Fitting a nanobody to a small helical protein

The site on this DUF1127 domain-containing protein from Rhodobacterales poses a mixed chemical problem. Its helices and the loop between them interleave leucines and valines with glutamates, and with glycines that leave the backbone exposed. A binder has to cover the greasy parts without stranding the polar ones. No experiments were involved here, so all structures and effects on binding are computational predictions.

Target sequence: MAYANATQTAEFGFTARFTAFKNSVAQRMARYRVYRETLVELESLTDRDLNDLGLSRAGIKAVALEAAYGN

Starting nanobody, numbered sequentially along the chain: QVQLQESGGGLVQAGGSLRLSCAASGRPFDIVQDGWFRQAPGKEREFVATVGVNLGRTVYADFVKGRFTLSRDNAKNMVYLQMNSLKPEDTAVYYCGALNLGRRRRKGKLQFYWGQGTQVTVSS

Co-folded model of the target and the binder:
Amino acid sequence: MAYANATQTAEFGFTARFTAFKNSVAQRMARYRVYRETLVELESLTDRDLNDLGLSRAGIKAVALEAAYGN
Amino acid sequence: QVQLQESGGGLVQAGGSLRLSCAASGRPFDIVQDGWFRQAPGKEREFVATVGVNLGRTVYADFVKGRFTLSRDNAKNMVYLQMNSLKPEDTAVYYCGALNLGRRRRKGKLQFYWGQGTQVTVSS
Repeated sequence: MAYANATQTAEFGFTARFTAFKNSVAQRMARYRVYRETLVELESLTDRDLNDLGLSRAGIKAVALEAAYGN
Repeated sequence: QVQLQESGGGLVQAGGSLRLSCAASGRPFDIVQDGWFRQAPGKEREFVATVGVNLGRTVYADFVKGRFTLSRDNAKNMVYLQMNSLKPEDTAVYYCGALNLGRRRRKGKLQFYWGQGTQVTVSS
């Protein structure tokens, strides 16, 4: 009884751990995509556009990091 | 509605120090960056210092040269700018600001919120 339950629990736990690993990788890839997309968008703005939005060329990387990894 | 209120400005002699404070209310959760900016008469507004809300990365303008330090108190929702070794060319209205980086599913644009400004005057 306990052995059979432990065997099924172990197989179920392994599948859950593998799914969690795949989801963690997917989340990291999605966050990096947000970072790259945000950075590219801000890099395409002129210095005047950035200044009008309260940004600086020196700070666009920090903003992109916050967008991707700050939540 | 986001409301930002600066305080701590005033008249100070060259070489002196001031500490600016920015209190925020009505703050939405999508604010990603706080910062300090300044505008002298007849000049463009310029960035002074910024900090990421969650990651805490700071960026300073080149003219700061280590004289100013930006900090946040997350518990009080306060942003500070410690200004040391002040020079007459630092004379300006100082604004705090907060950046909302709109969510793509909401199709929003970048939105920047400004405070009303606090005058800093540095006499020689």

At the start, the nanobody's CDR2 lay against the helix around target E66, while CDR3 and the framework covered the stretch around target G54. Mutations below are always in the binder, and each mutant was built on the running best and compared with it.

The first mutation was V53T in CDR2, where the valine's backbone hydrogen-bonded to target E66. From what the model said, it likely had no effect on binding. Threonine kept the bond, as one would expect of a main-chain contact, and the starting design remained the running best.

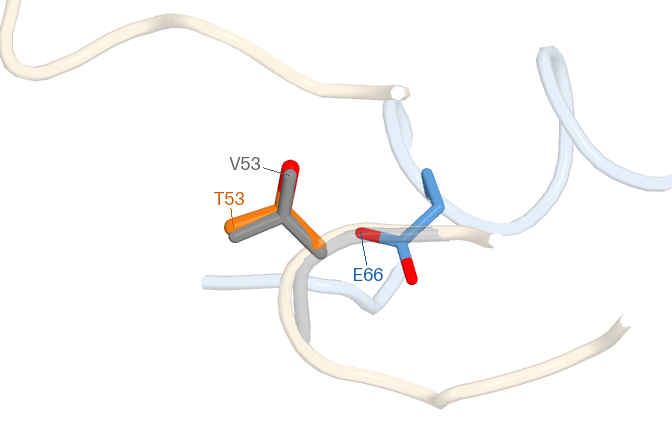
V53T beside target E66, with the old side chain in gray, the new one in orange and the target in blue. These views use one predicted model apiece and draw its polar contacts as dashes; a bond that most other predictions lack is treated as absent in the text.

L55R changed a CDR2 leucine that lay against target L65, E66, Y69 and G70 and made a backbone hydrogen bond to E66. The mutant showed a predicted loss of affinity and was dropped. It could not be placed reliably on the target, but a long, charged side chain plausibly suited this largely nonpolar niche poorly.

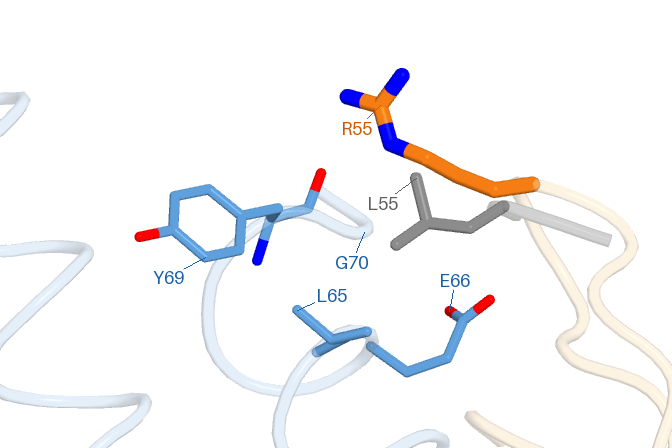
L55R overlaid on the earlier design's pose, with target L65, E66, Y69 and G70.

V32I enlarged a CDR1 valine that only grazed target V63 and E66. The modelled complex was about as stable as before. Isoleucine settled against E66, and framework R45 gained a hydrogen bond to the backbone of target N51, but neither brought a benefit and the valine stayed.

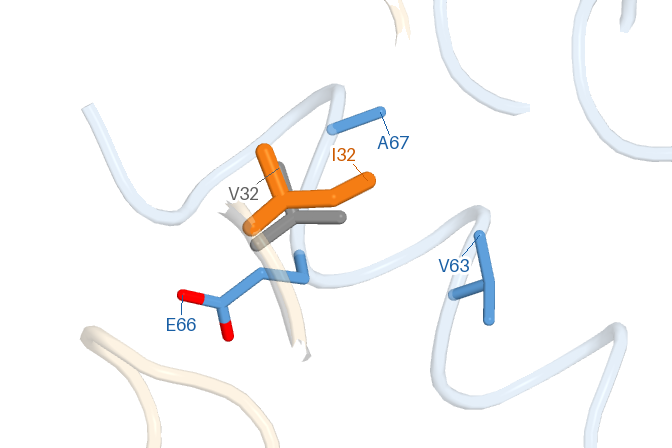
V32I with target V63, E66 and A67.

F112A removed a CDR3 ring that rested on target L53 and G54. Afterwards the predicted affinity was much higher, and this mutant became the running best. Alanine still touched L53, while binder Q33 now hydrogen-bonded to the backbone of target G54 and met V63, and binder R45 bonded to the backbone of target N51. The ring had probably been holding the target's loop away from these polar partners.

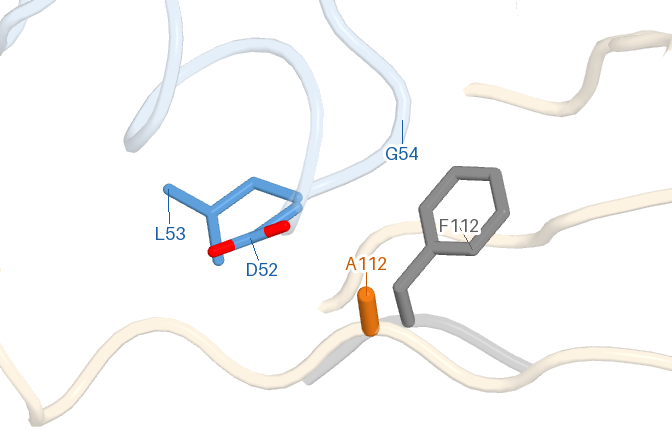
F112A with target D52, L53 and G54.

The next mutant combined L55N, at the CDR2 leucine beside target L65 and Y69, with L99Y, at a CDR3 leucine touching the target's own L55 and V63. By the model's account, the pair likely diminished binding severely, and it was discarded. No dependable pose emerged. Asparagine may have given up nonpolar packing, or tyrosine may have crowded the interface, and the two effects could not be separated.

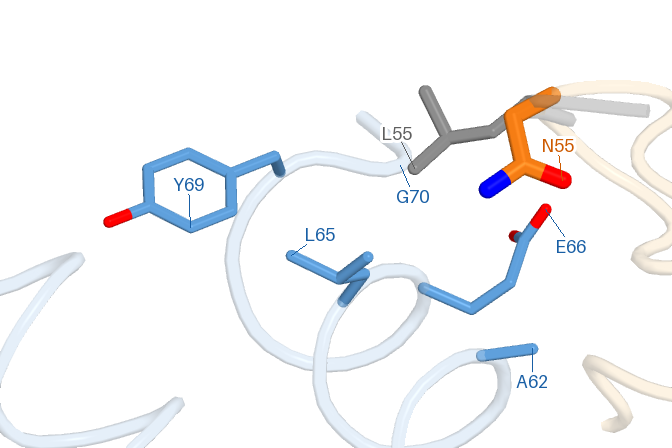
L55N overlaid on the earlier design's pose, with target A62, L65, E66, Y69 and G70.

R57F replaced a CDR2 arginine that leaned on target L65. The computed affinity showed essentially no change, so arginine stayed. Phenylalanine made the same contact, while binder L101 lost touch with target A67. The position seemed to need some hydrocarbon against L65, with the charge mattering little.

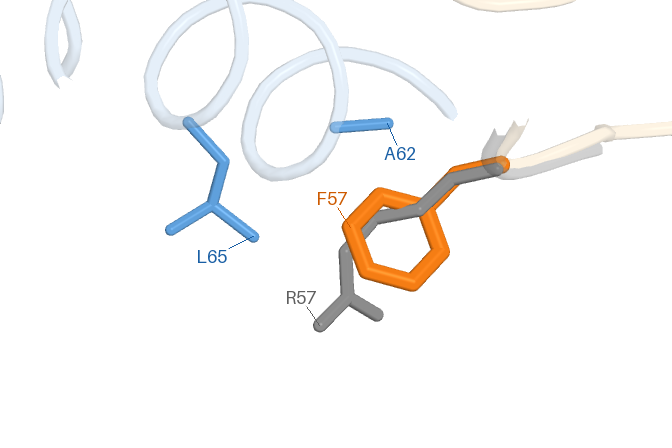
R57F with target A62 and L65.

V32P and V59K came together, changing the CDR1 valine near target V63 and E66 and a CDR2 valine seated on target A58 and G59. They were predicted to destabilize the complex greatly and were set aside. With no trustworthy pose, I can only suggest that proline distorted CDR1 or that lysine was too long and polar for such a close approach to the helix.

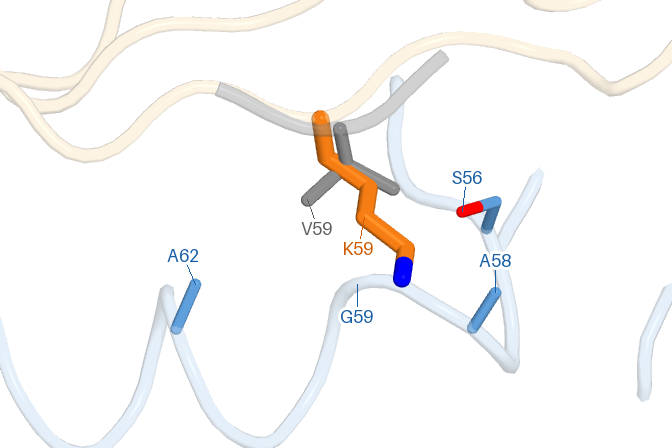
V59K with target S56, A58, G59 and A62.

V53T, at the CDR2 backbone contact with target E66, was then paired with G108I, at a CDR3 glycine that had no lasting contact. The predicted affinity was higher, and both mutations entered the running best. T53 kept its bond, and I108 reached target T38, E41 and L42. Binder R103 gained a salt bridge to target E37 and a hydrogen bond to T38, while L101 left target V63. Since V53T alone had been neutral, albeit in the starting design, the likelier cause was isoleucine extending the interface onto another helix.

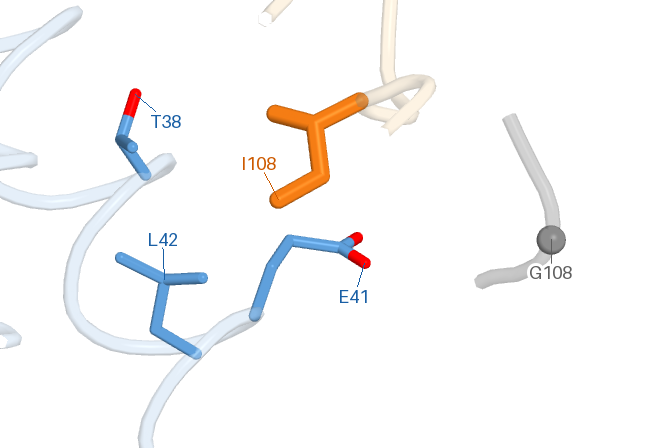
G108I with target T38, E41 and L42, the old binder overlaid on the new pose.

G52T added a side chain to a CDR2 glycine that scarcely met target E66, and the accompanying L99V shortened the CDR3 leucine on target L55 and V63. The model indicated that the pair likely enhanced binding, and both were carried forward. T52 fitted against target A62 and E66, and V99 against target G54 and L55. Binder N54 gained a hydrogen bond to target E66 and L110 reached target L55, although the T53 bond to E66 and the R103 bridge to E37 were lost. Filling one gap while trimming elsewhere may have seated the target more snugly, but neither mutation was tested alone.

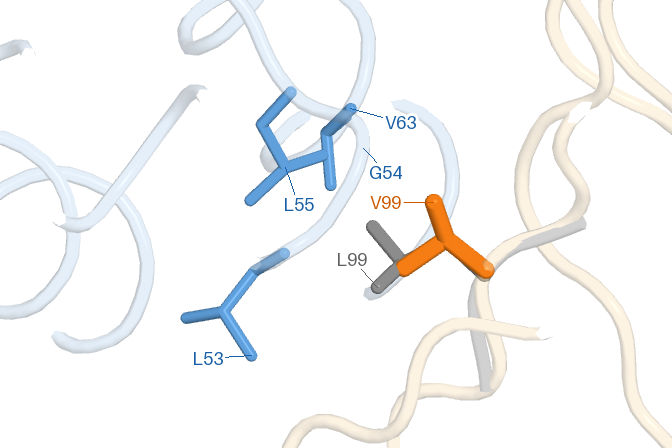
L99V with target L53, G54, L55 and V63.

I31V altered a CDR1 residue with no persistent contact, alongside R57I, where arginine now touched target A62 and L65. Compared with the running best, predicted affinity was about level, and neither was kept. V31 stayed clear of the target and I57 preserved both contacts, again suggesting that the charge was dispensable.

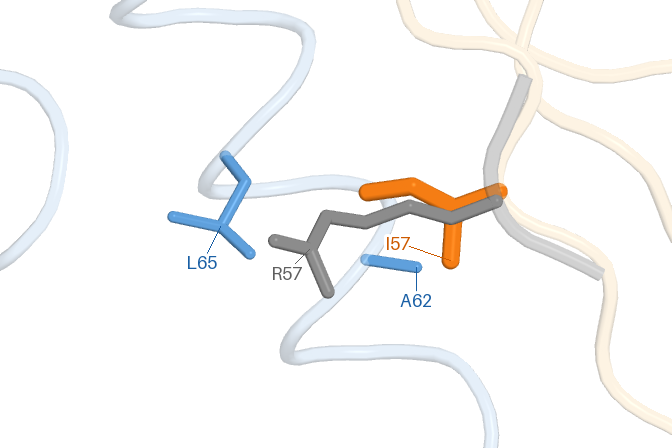
R57I with target A62 and L65.

V32I was next joined by Q33S in CDR1. The valine rested on target E66, and the glutamine bonded to the backbone of target G54 and touched V63. The pair left the modelled stability much the same and was not adopted. I32 spread over target V63, E66 and A67, whereas S33 lost the bond and only brushed V63. Elsewhere, binder F37 met target N51 as R45 lost its backbone bond there, and binder R106 came near the like-charged target R33. Gains and losses may have cancelled, but the Q33 bond was apparently not essential.

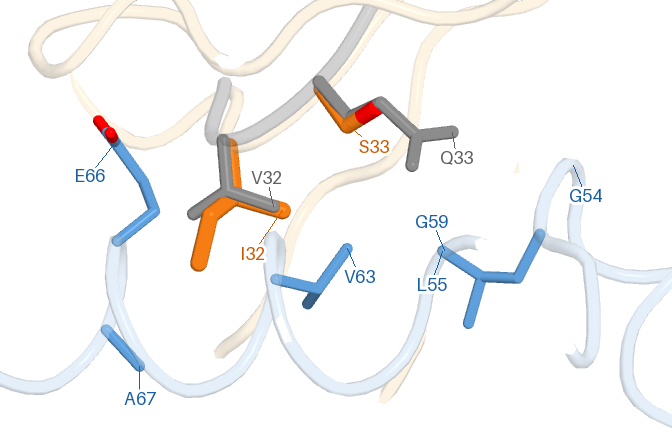
V32I and Q33S with target G54, L55, G59, V63, E66 and A67.

Another mutant combined V32I, at the contact with target E66, and R57I, at the contact with target A62 and L65. Predicted affinity was about the same, and the running best stood. I32 added target V63 and A67, I57 kept its partners, and binder T52 hydrogen-bonded to E66. Binder Q33 lost target V63, so the isoleucine may simply have taken over its neighbour's packing.

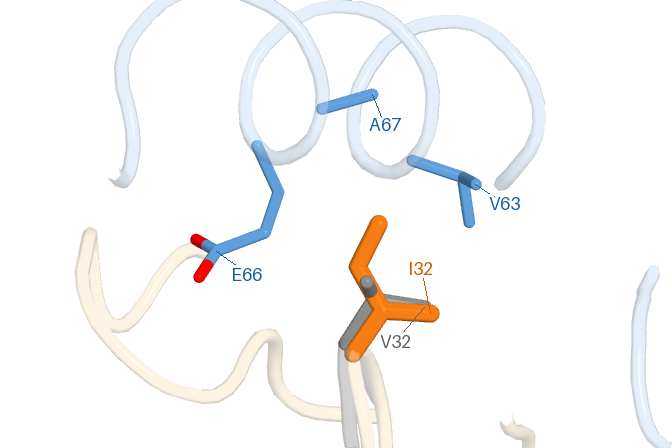
V32I with target V63, E66 and A67.

R105G stripped a CDR3 side chain that had no regular partner on the target. According to the model, it likely made no difference to binding, and it was not retained. Glycine made no steady contact either. Binder R103 touched target V34 and regained its bridge to E37, which evidently counted for little.

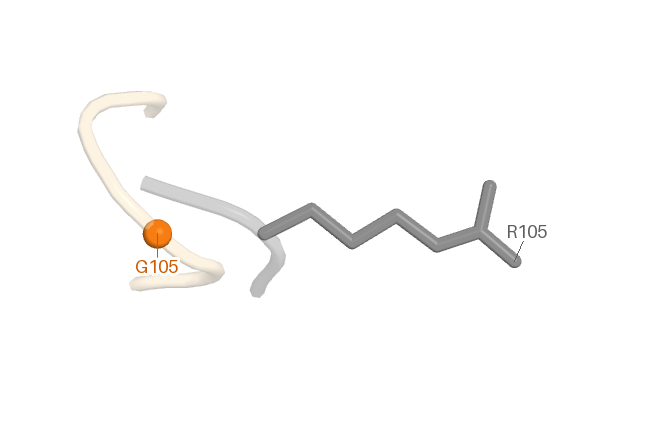
R105G, with no target residue near enough to be drawn.

V32I was then tried alone on this background, where the valine lay against target E66. The mutant showed no appreciable change in computed affinity and was passed over. I32 added target V63 as Q33 gave it up, and binder F37 met target N51, consistent with contacts merely being redistributed.

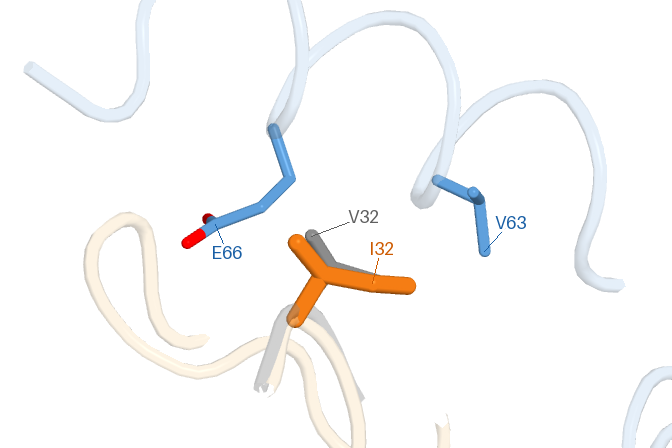
V32I with target V63 and E66.

The same V32I mutation beside target E66 was combined with K107R, at a CDR3 lysine that skimmed target E41. The complex was predicted to be about equally stable, so neither was taken up. The shifts seen with V32I alone recurred, and arginine came no nearer to a firm contact with E41 than lysine had.

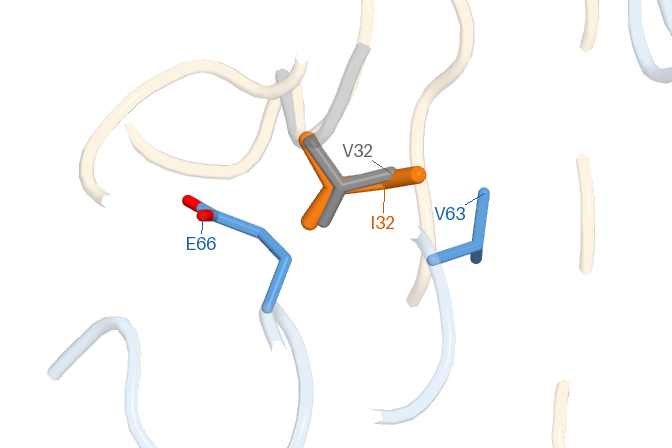
V32I with target V63 and E66.

N54R replaced a CDR2 asparagine that hydrogen-bonded to target E66 through both backbone and side chain, and also touched target G70 and bonded to its backbone. Afterwards the predicted affinity was roughly the same, and asparagine stayed. Arginine kept the backbone bond to E66 and lay against E66 and G70, while binder F37 met target N51. No salt bridge formed, and the packing perhaps just offset the lost hydrogen bonds.

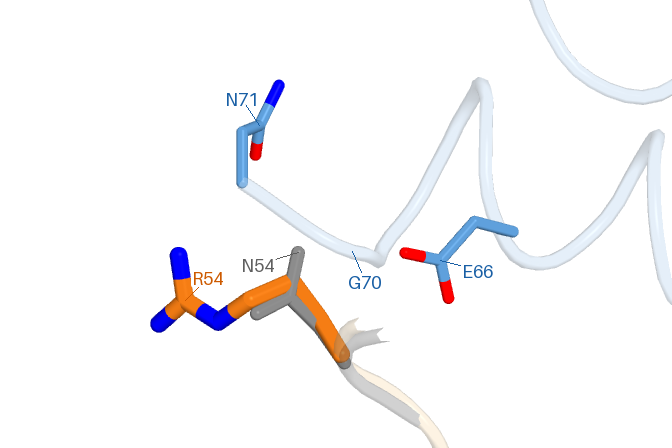
N54R with target E66, G70 and N71.

The best design overall carried G52T, V53T, L99V, G108I and F112A. It had a confidently modelled interface and was predicted to bind far better than the start.

Final sequence: QVQLQESGGGLVQAGGSLRLSCAASGRPFDIVQDGWFRQAPGKEREFVATVTTNLGRTVYADFVKGRFTLSRDNAKNMVYLQMNSLKPEDTAVYYCGAVNLGRRRRKIKLQAYWGQGTQVTVSS

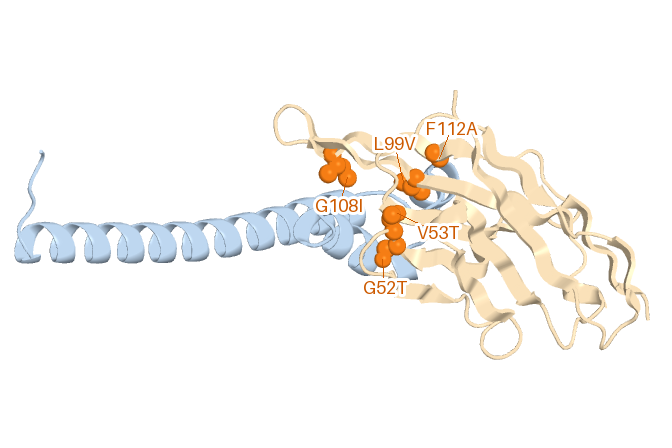
The final complex, with the target in pale blue, the binder in pale orange and the side chains that differ from the start as orange spheres.

What the predictions favor against this target is a close fit, with side chains sized to each patch. Over target L53 and G54, that means a small residue at binder position 112, with F37, L110 and W114 covering the loop and its edge, and Q33 and R45 offering hydrogen bonds. Against the helix bearing target E66, they favor leucine at binder 55, compact T52 and V59, and backbone hydrogen bonds from positions 54 and 55. In CDR3 they favor V99 on target G54 and L55, and a hydrophobic I108 on target E41 and L42, with R103 pairing with E41. The support for T52, V99 and I108 comes from double mutants.

The predictions argue against a bulky ring at binder 112 and arginine at 55, and against the combinations L55N with L99Y and V32P with V59K. Binder positions 31, 53, 57, 105 and 107 tolerated the substitutions tried, and extra contacts from isoleucine at 32 brought no predicted gain.